# Tuning a minibinder against cysteine dioxygenase

The starting design is a 68-residue helical minibinder that rests its second and third helices against cysteine dioxygenase from Gammaproteobacteria.

Target sequence: MAINALEQCIAELCEYWSGLNSDTIIRCRTALAGLANTSGSEGWLVELHKKREATSELYRDPERGFILLAHVEPQGLYRNPHNHGKGWVFYALQHGQVEMSTYGQVRVEGGGEQLVSRGSYTMHPGDCSAFLPGDIHDTRCISDYSLMFRLTSCDFSEEKRQGRLQQFESC

Starting binder: MTTEERIKAAFDRLMAAKTEKTAERRKSAIYKLLRDGLNTGQITPQEYQAYDAEVEESATAWKKMMRQ

In silico complex, binder last:
Amino acid sequence: MAINALEQCIAELCEYWSGLNSDTIIRCRTALAGLANTSGSEGWLVELHKKREATSELYRDPERGFILLAHVEPQGLYRNPHNHGKGWVFYALQHGQVEMSTYGQVRVEGGGEQLVSRGSYTMHPGDCSAFLPGDIHDTRCISDYSLMFRLTSCDFSEEKRQGRLQQFESC
Amino acid sequence: MTTEERIKAAFDRLMAAKTEKTAERRKSAIYKLLRDGLNTGQITPQEYQAYDAEVEESATAWKKMMRQ
């Protein structure tokens, strides 16, 4: 059986993954950009577009800790600003257009904290971005739907259970 | 120019801003440069986090300077 693009990407991720460092970021980002540029004729990808499940787990590596996911989002779906706890993540867009905004936190008078926009950009198919621990961003699907690959350094459901993953109201 | 030189120049441009609109635009440009540098391996995750912290310090310093 010939290795498909997903299997090839997983093999590369397993080879390159060595923790939070420049080499891992560059090599894994490149592998994911390659996955996002996969021909639409591969059966696993056709099924993702056909089923349009909001979240599909494509691979989980128990030794290295990373998880590869696919997300399909309908037009206008907005995910409020959030971080990833101690985790870091790659986003690679396969289909559609997604607006990304990034934020910082600043202390306001009265001792509270407020999000401040750091800018926004639009992701297009083939684009891949990494977010480090503490980075805050949102997403909005601005096409009729989007398909996004997400590579997480750990299980973000666990980060949420441990109280480390934060979500914010929109700015 | 090296990535470090580009980043330092971008901080200089922030401090030279004459209006709050320009300062905010230049601040956003620094953040973009940091993300691009991280994604291309030109800066390390540790350098990214250090520069990220400096941006808010510099923006605060800019606002203080402009109160005169």
């Amino acid at each position: 059986m010939a290795i498909n693009a997903l299997e090839q990407c997983i093999a590369e991720l397993c080879e390159y993954w060595s923790g939070l460092n420049s080499d891992t970021i560059i090599r894994c980002r490149t592998a994911l950009a390659g996955l996002a540029n996969t021909s639409g004729s591969e059966g696993w990808l056709v099924e993702l577009h056909k089923k349009r499940e909001a979240t599909s787990e494509l691979y989980r590596d128990p030794e290295r800790g990373f998880i590869l996911l696919a997300h399909v989002e309908p037009q206008g779906l907005y995910r409020n600003p959030h971080n990833h706890g101690k985790g870091w993540v790659f986003y690679a867009l396969q289909h559609g257009q997604v607006e990304m905004s990034t934020y910082g936190q600043v202390r306001v008078e009265g001792g509270g904290e407020q999000l401040v926009s750091r800018g926004s950009y639009t992701m297009h198919p083939g684009d891949c971005s990494a977010f480090l621990p503490g980075d805050i961003h949102d997403t909005r699907c601005i096409s009729d739907y989007s398909l996004m690959f997400r590579l997480t350094s750990c299980d973000f459901s666990e980060e949420k259970r441990q109280g480390r993953l934060q979500q914010f109201e929109s700015c | 120019m090296t990535t470090e030189e580009r980043i330092k120049a971008a901080f200089d441009r922030l401090m030279a801003a004459k209006t709050e609109k320009t300062a905010e635009r230049r601040k956003s440009a620094i953040y973009k440069l940091l993300r691009d540098g991280l994604n291309t391996g030109q800066i390390t995750p540790q350098e990214y986090q250090a520069y990220d912290a400096e941006v808010e310090e510099s923006a605060t310093a800019w606002k203080k300077m402009m109160r005169q």

From the binder's second helix, Ser28 and Tyr31 hydrogen-bond to target Arg118, Arg35 reaches target Ala130 and Phe131, Leu38 lies against target Ile25 and Leu132, and Asn39 meets target Arg29. From the third helix, Pro45 nestles against target Leu20, Asn21 and Ile25, Tyr48 contacts target Leu132 and Asp135, and Asp52 forms a salt bridge with target Arg118.

All structures and outcomes here are computed predictions, untested by experiment. Each candidate adds a mutation to the parent sequence, meaning the best design so far.

## P45Y

Is the predicted effect of P45Y on affinity positive, negative or null? Strongly negative. A bulky aromatic replaces the compact proline beside target Leu20, Asn21 and Ile25, and the binder can no longer be placed reliably.

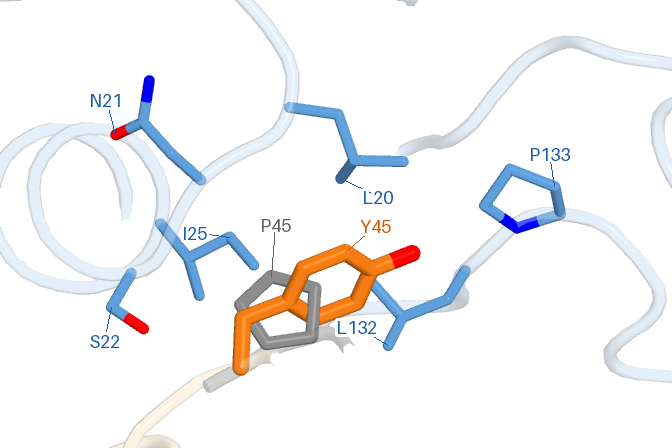
P45Y near target Leu20, Asn21 and Ile25, with the old side chain gray, the new one orange and target residues blue. The close-ups each come from a single predicted structure, whose polar contacts are dashed; the description keeps to bonds found in a majority of the models.

## R35M

Does R35M hurt or help predicted binding? It hurts. Arginine hydrogen-bonds to the backbone of target Ala130 and leans on target Phe131, whereas methionine, whose side chain has no donor, only grazes Ala130. Binder Tyr48 also loses its hold on target Asp135.

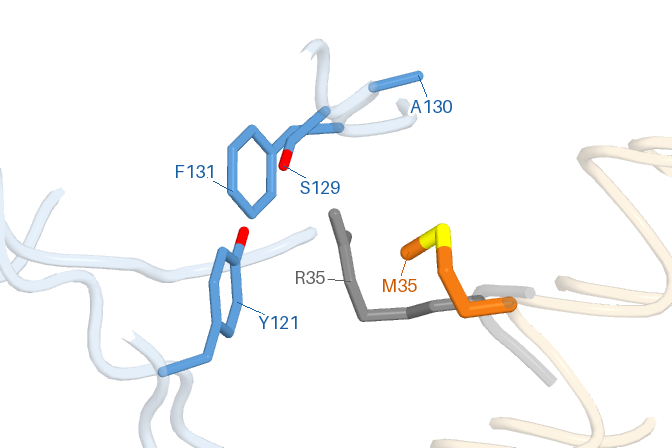
R35M beside target Ala130 and Phe131.

## N39Y

Were the binder to carry N39Y, how would it fare? Likely far better than the parent sequence. Tyrosine keeps the contact with target Arg29, extends over target Ser129 and Ala130, and hydrogen-bonds to the Ala130 backbone. Its ring and hydroxyl seem to suit a site offering both surface to cover and a polar partner.

Elsewhere, binder Lys27 gains a hydrogen bond to the backbone of target Ser117, while binder Tyr48 lets go of target Asp135. N39Y is carried forward.

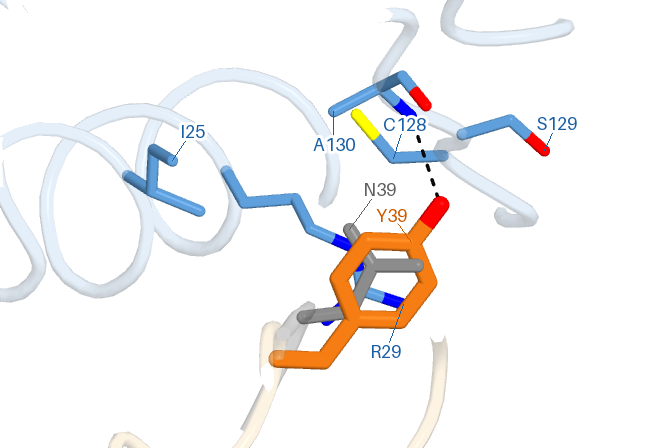
N39Y among target Arg29, Ser129 and Ala130.

## Y31E

How does Y31E affect recognition of the target? Predicted recognition suffers badly. Binder Tyr31 both lies against target Arg118 and hydrogen-bonds to it. Glutamate could in principle pair with arginine, yet no dependable binding arrangement emerges, suggesting that charge cannot substitute for the ring.

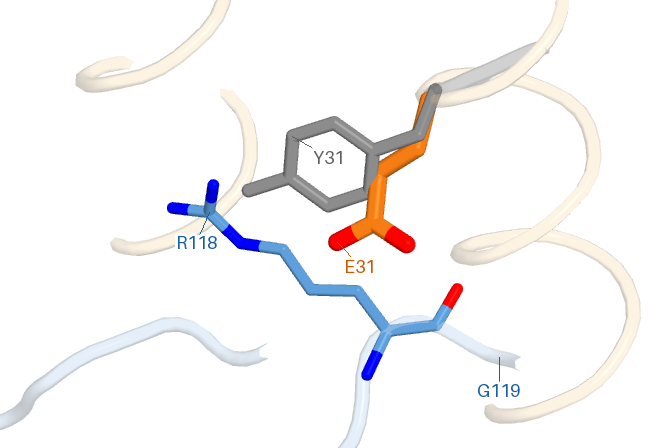
Y31E overlaid on the parent's pose, near target Arg118 and Gly119.

## M65R

Is the M65R candidate a stronger binder? No, it is predicted to bind about as well. Neither side chain makes lasting contact with the target from this end of the third helix. The parent sequence keeps methionine.

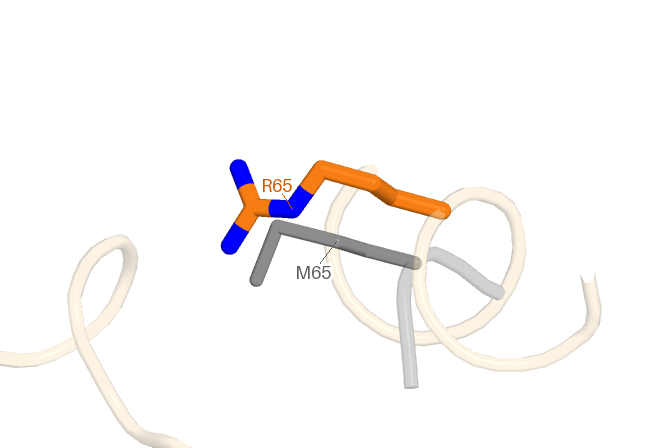
M65R, with no target residue close enough to draw.

## P45A

Is the modelled effect of P45A on affinity positive, negative or null? Negative, by a wide margin. Alanine still touches target Leu20 but gives up Asn21 and Ile25, and binder Gln49 loses a hydrogen bond to the backbone of target Pro133. Proline's ring may supply both fit and local rigidity.

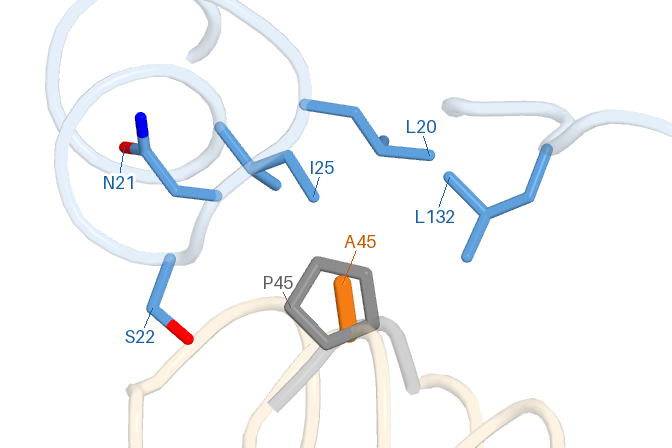
P45A facing target Leu20, Asn21 and Ile25.

## Y39Q

Is Y39Q expected to hurt or help binding? To hurt. Glutamine retains the hydrogen bond to target Ala130 and adds a backbone-mediated one to target Arg29, but loses the ring's packing over Ser129 and Ala130. Binder Arg35 and Tyr48 recover their starting hydrogen bonds, while binder Lys27 and Pro45 part from target Ser117 and Ile25, respectively. The polar gains apparently do not cover the losses.

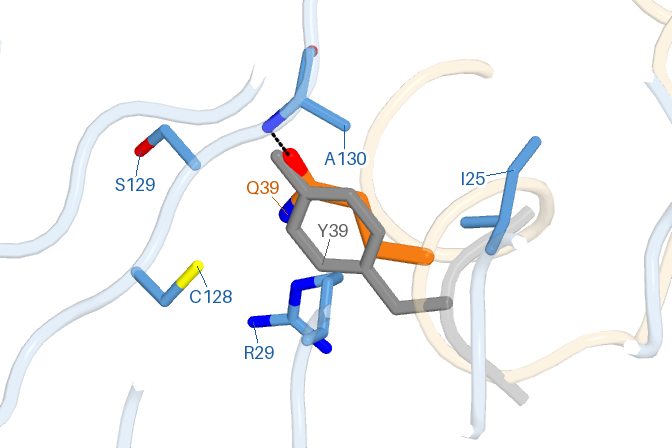
Y39Q beside target Arg29, Ser129 and Ala130.

## E56W

How would a binder carrying E56W fare? Likely worse than the parent sequence, in which Glu56 on the third helix forms a salt bridge with target Arg118. Tryptophan instead settles on target Gly104 and Val106, a nonpolar contact that seems worth less than the charge pair.

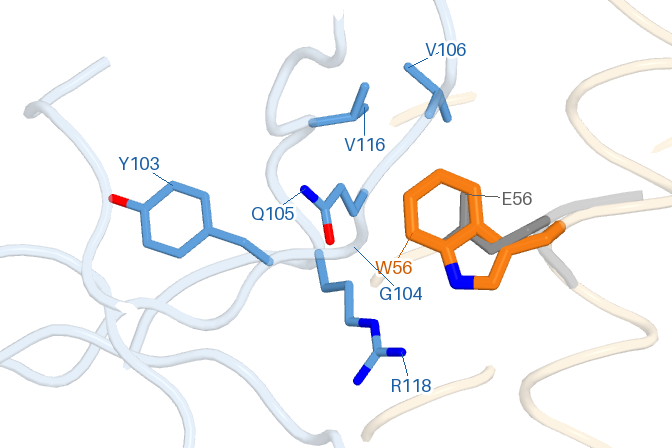
E56W near target Gly104, Val106 and Arg118.

## Y48K

What does Y48K do to recognition? Modelled recognition improves. Lysine rests against target Leu132, as tyrosine does, but now binder Pro45 and Gln49 also reach that leucine, and binder Asp52 packs against target Arg118. A slimmer, flexible side chain may let the third helix seat more closely. Y48K joins N39Y in the parent sequence.

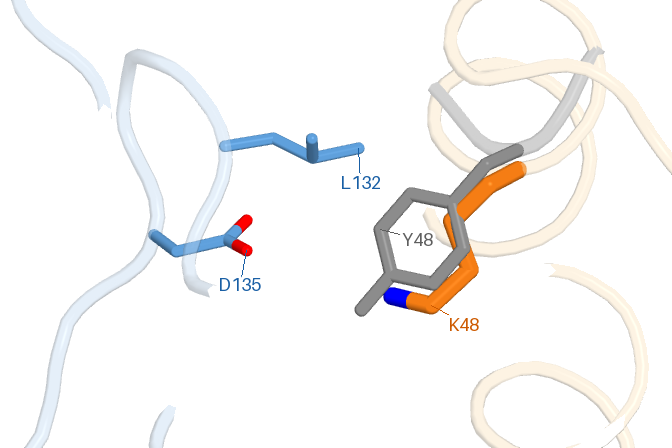
Y48K beside target Leu132 and Asp135.

## I43S

Does I43S make a stronger binder? No, a much weaker one is predicted. Binder Ile43, in the loop between the two contacting helices, only brushes target Ser22, yet serine leaves the binder without a credible placement. Target contacts do not explain so large a loss.

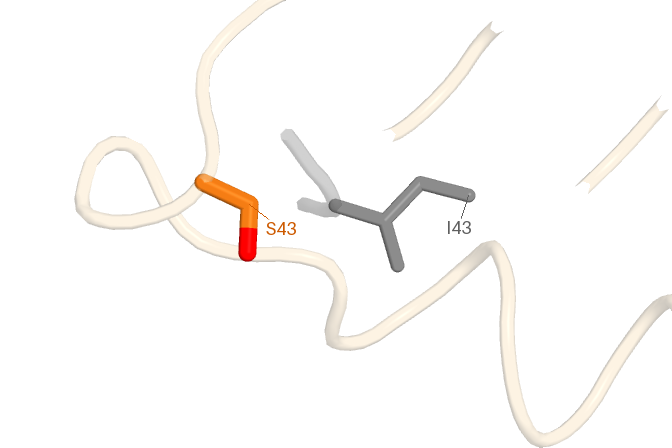
I43S overlaid on the parent's pose, with no target residue close enough to draw.

## G41M

Is the computed effect of G41M on affinity positive, negative or null? Sharply negative. Binder Gly41 just skims target Ile26, and with methionine the docking becomes uncertain. Glycine permits backbone angles that other residues resist, so the loop may need it to turn, or may lack room for a side chain.

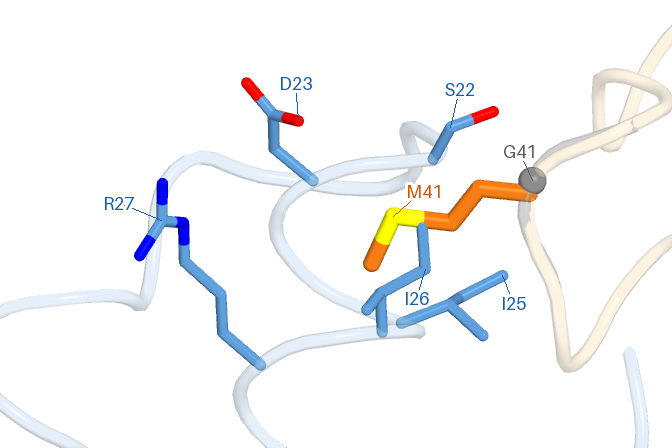
G41M overlaid on the parent's pose, near target Ser22 and Ile26.

## Y31P

Does Y31P hurt or help modelled binding? It hurts greatly, and no reliable complex is found. Like glutamate, proline removes the aromatic ring that lies on target Arg118. Lacking a backbone amide hydrogen, it may also disrupt the second helix.

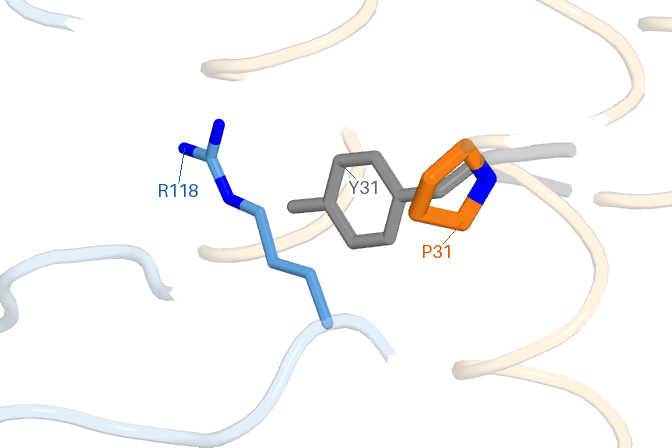
Y31P overlaid on the parent's pose, beside target Arg118.

## I43T

With I43T, how would the binder compare with the parent sequence? Likely far worse. Threonine branches like isoleucine, yet the binder again finds no settled position. Since isoleucine hardly meets target Ser22, both polar replacements hint that its hydrophobic bulk supports the binder's own fold.

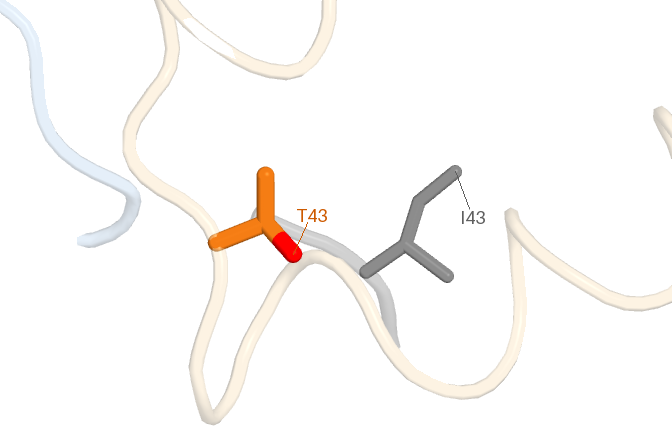
I43T overlaid on the parent's pose, with no target residue within drawing range.

## Y39D

How does recognition respond to Y39D? It is predicted to suffer severely. The contacts with target Arg29, Ser129 and Ala130 vanish, and aspartate merely grazes target Gly40, which suggests a displaced binder. It is probably too short and polar to stand in for tyrosine, despite the nearby arginine.

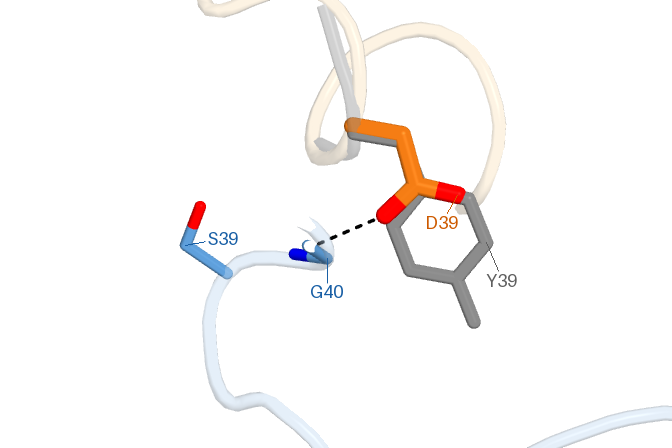
Y39D near target Ser39 and Gly40, with the parent binder overlaid on the new pose.

## P45F

Is the P45F candidate a stronger binder? No, it is expected to be far weaker. Phenylalanine keeps target Leu20, Ile25 and Leu132 and gains a backbone hydrogen bond with target Ser22, but loses Asn21. Binder Leu38, Lys48 and Gln49 all come away from target Leu132, as though the ring props the interface open.

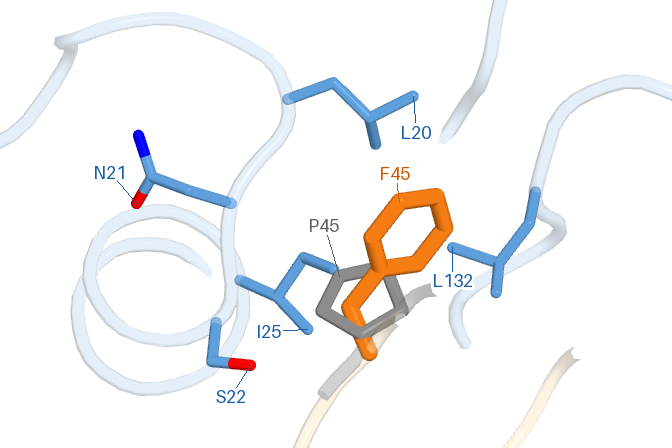
P45F among target Leu20, Ser22, Ile25 and Leu132.

## Y39W

Is the effect of Y39W on predicted affinity positive, negative or null? Negative. Tryptophan keeps tyrosine's packing partners and adds target Ile25, Phe90 and Cys128, but drops the hydrogen bond to target Ala130. Taken with glutamine, this suggests that the site prefers a ring and that bond together.

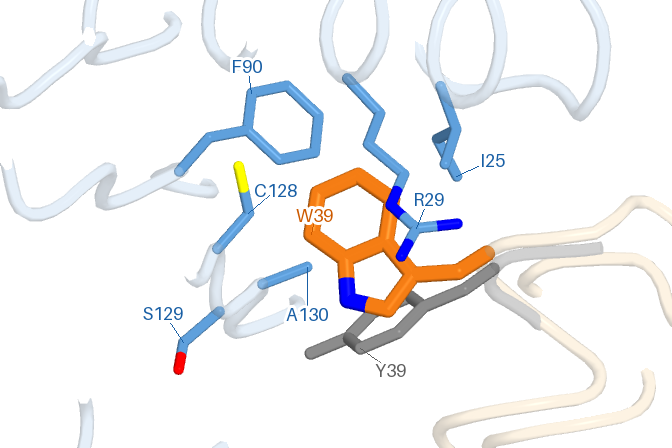
Y39W among target Arg29, Phe90, Cys128 and Ala130.

## P45Y on N39Y/Y48K

Does P45Y hurt or help predicted binding in this parent sequence? It hurts. This time the binder docks, with tyrosine against target Leu20, Ile25 and Leu132 and a backbone hydrogen bond to target Ser22. As with phenylalanine, however, the Asn21 contact goes, and binder Leu38, Lys48 and Gln49 lose target Leu132.

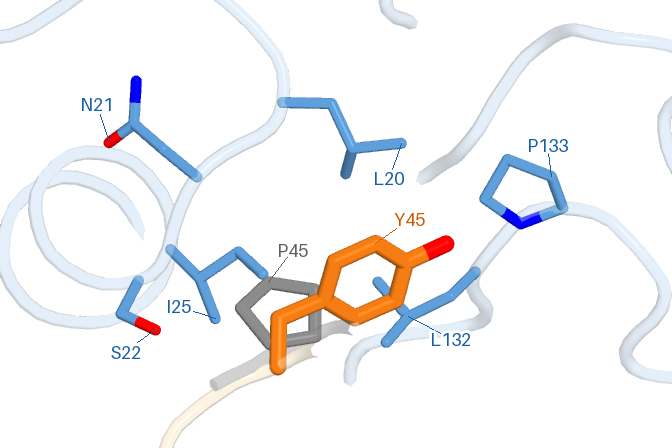
P45Y beside target Leu20, Ser22, Ile25 and Leu132.

## P45W

Were the binder to carry P45W, how would it do? Likely worse than the parent sequence. Tryptophan covers target Leu20, Ile25 and Leu132 but not Asn21. Binder Lys48 and Gln49 lose target Leu132, and binder Tyr39 no longer lies against target Ala130. The contacts do not explain why phenylalanine costs more than the larger aromatics.

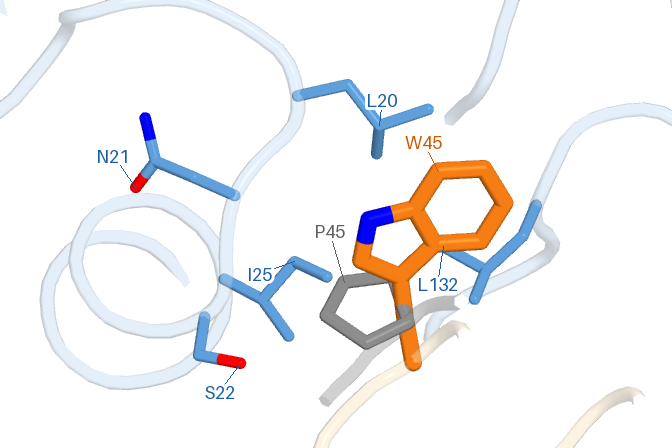
P45W facing target Leu20, Ile25 and Leu132.

## L38I

What happens to recognition with L38I? Computed recognition falls steeply. Leucine touches both target Ile25 and Leu132, whereas isoleucine holds no lasting contact, and binder Gln49 also loses target Leu132. The two amino acids are isomers, so the likely cause is shape: isoleucine branches closer to the backbone.

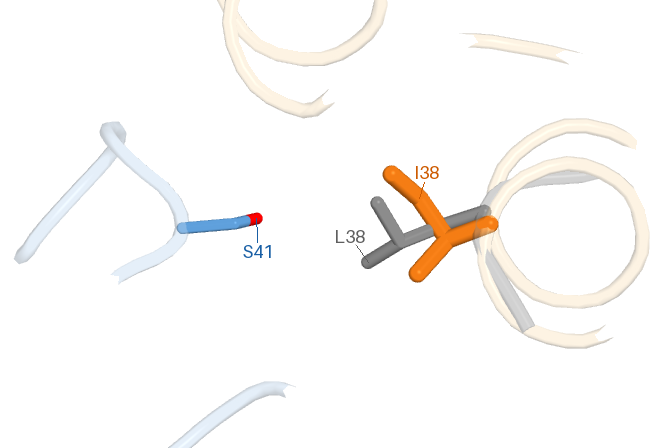
L38I near target Ser41, with the parent binder overlaid on the new pose.

## What this target wants from a binder

The best candidate overall is N39Y/Y48K, predicted to bind far better than the starting design, through a confidently modelled interface.

Final binder: MTTEERIKAAFDRLMAAKTEKTAERRKSAIYKLLRDGLYTGQITPQEKQAYDAEVEESATAWKKMMRQ

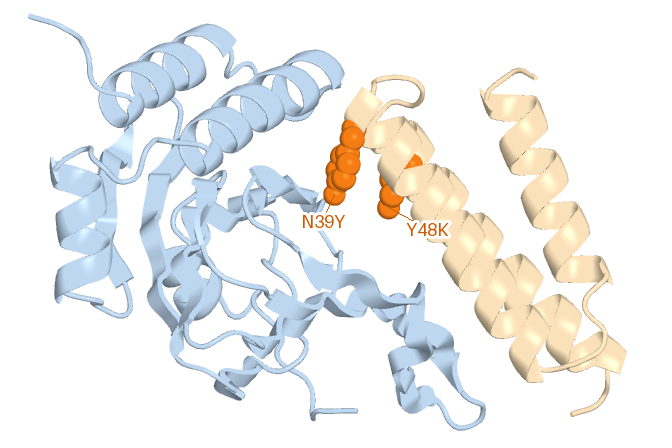
The whole final complex, with the target pale blue, the binder pale orange and the N39Y/Y48K side chains as orange spheres.

The predictions favor a close fit over the target's hydrophobic Leu20, Ile25 and Leu132. On the binder, that means leucine at 38, proline at 45 and lysine rather than tyrosine at 48, with Gln49 alongside. At binder position 39 they favor tyrosine, which covers target Arg29, Ser129 and Ala130 while hydrogen-bonding to the backbone.

Target Arg118 is best served by binder Tyr31 and the acidic Asp52 and Glu56, although Asp52 is never varied. Arginine is preferred to methionine at binder position 35 in the starting design, and in the final complex it lies against target Tyr121. The binder's loop does best with Gly41 and Ile43, little as they touch the target, while position 65 tolerates arginine.

The predictions argue against replacing binder Pro45 with alanine or an aromatic, shifting the branch point at 38, removing the ring at 31 or 39, making 43 polar, and trading a hydrogen bond or salt bridge for extra bulk.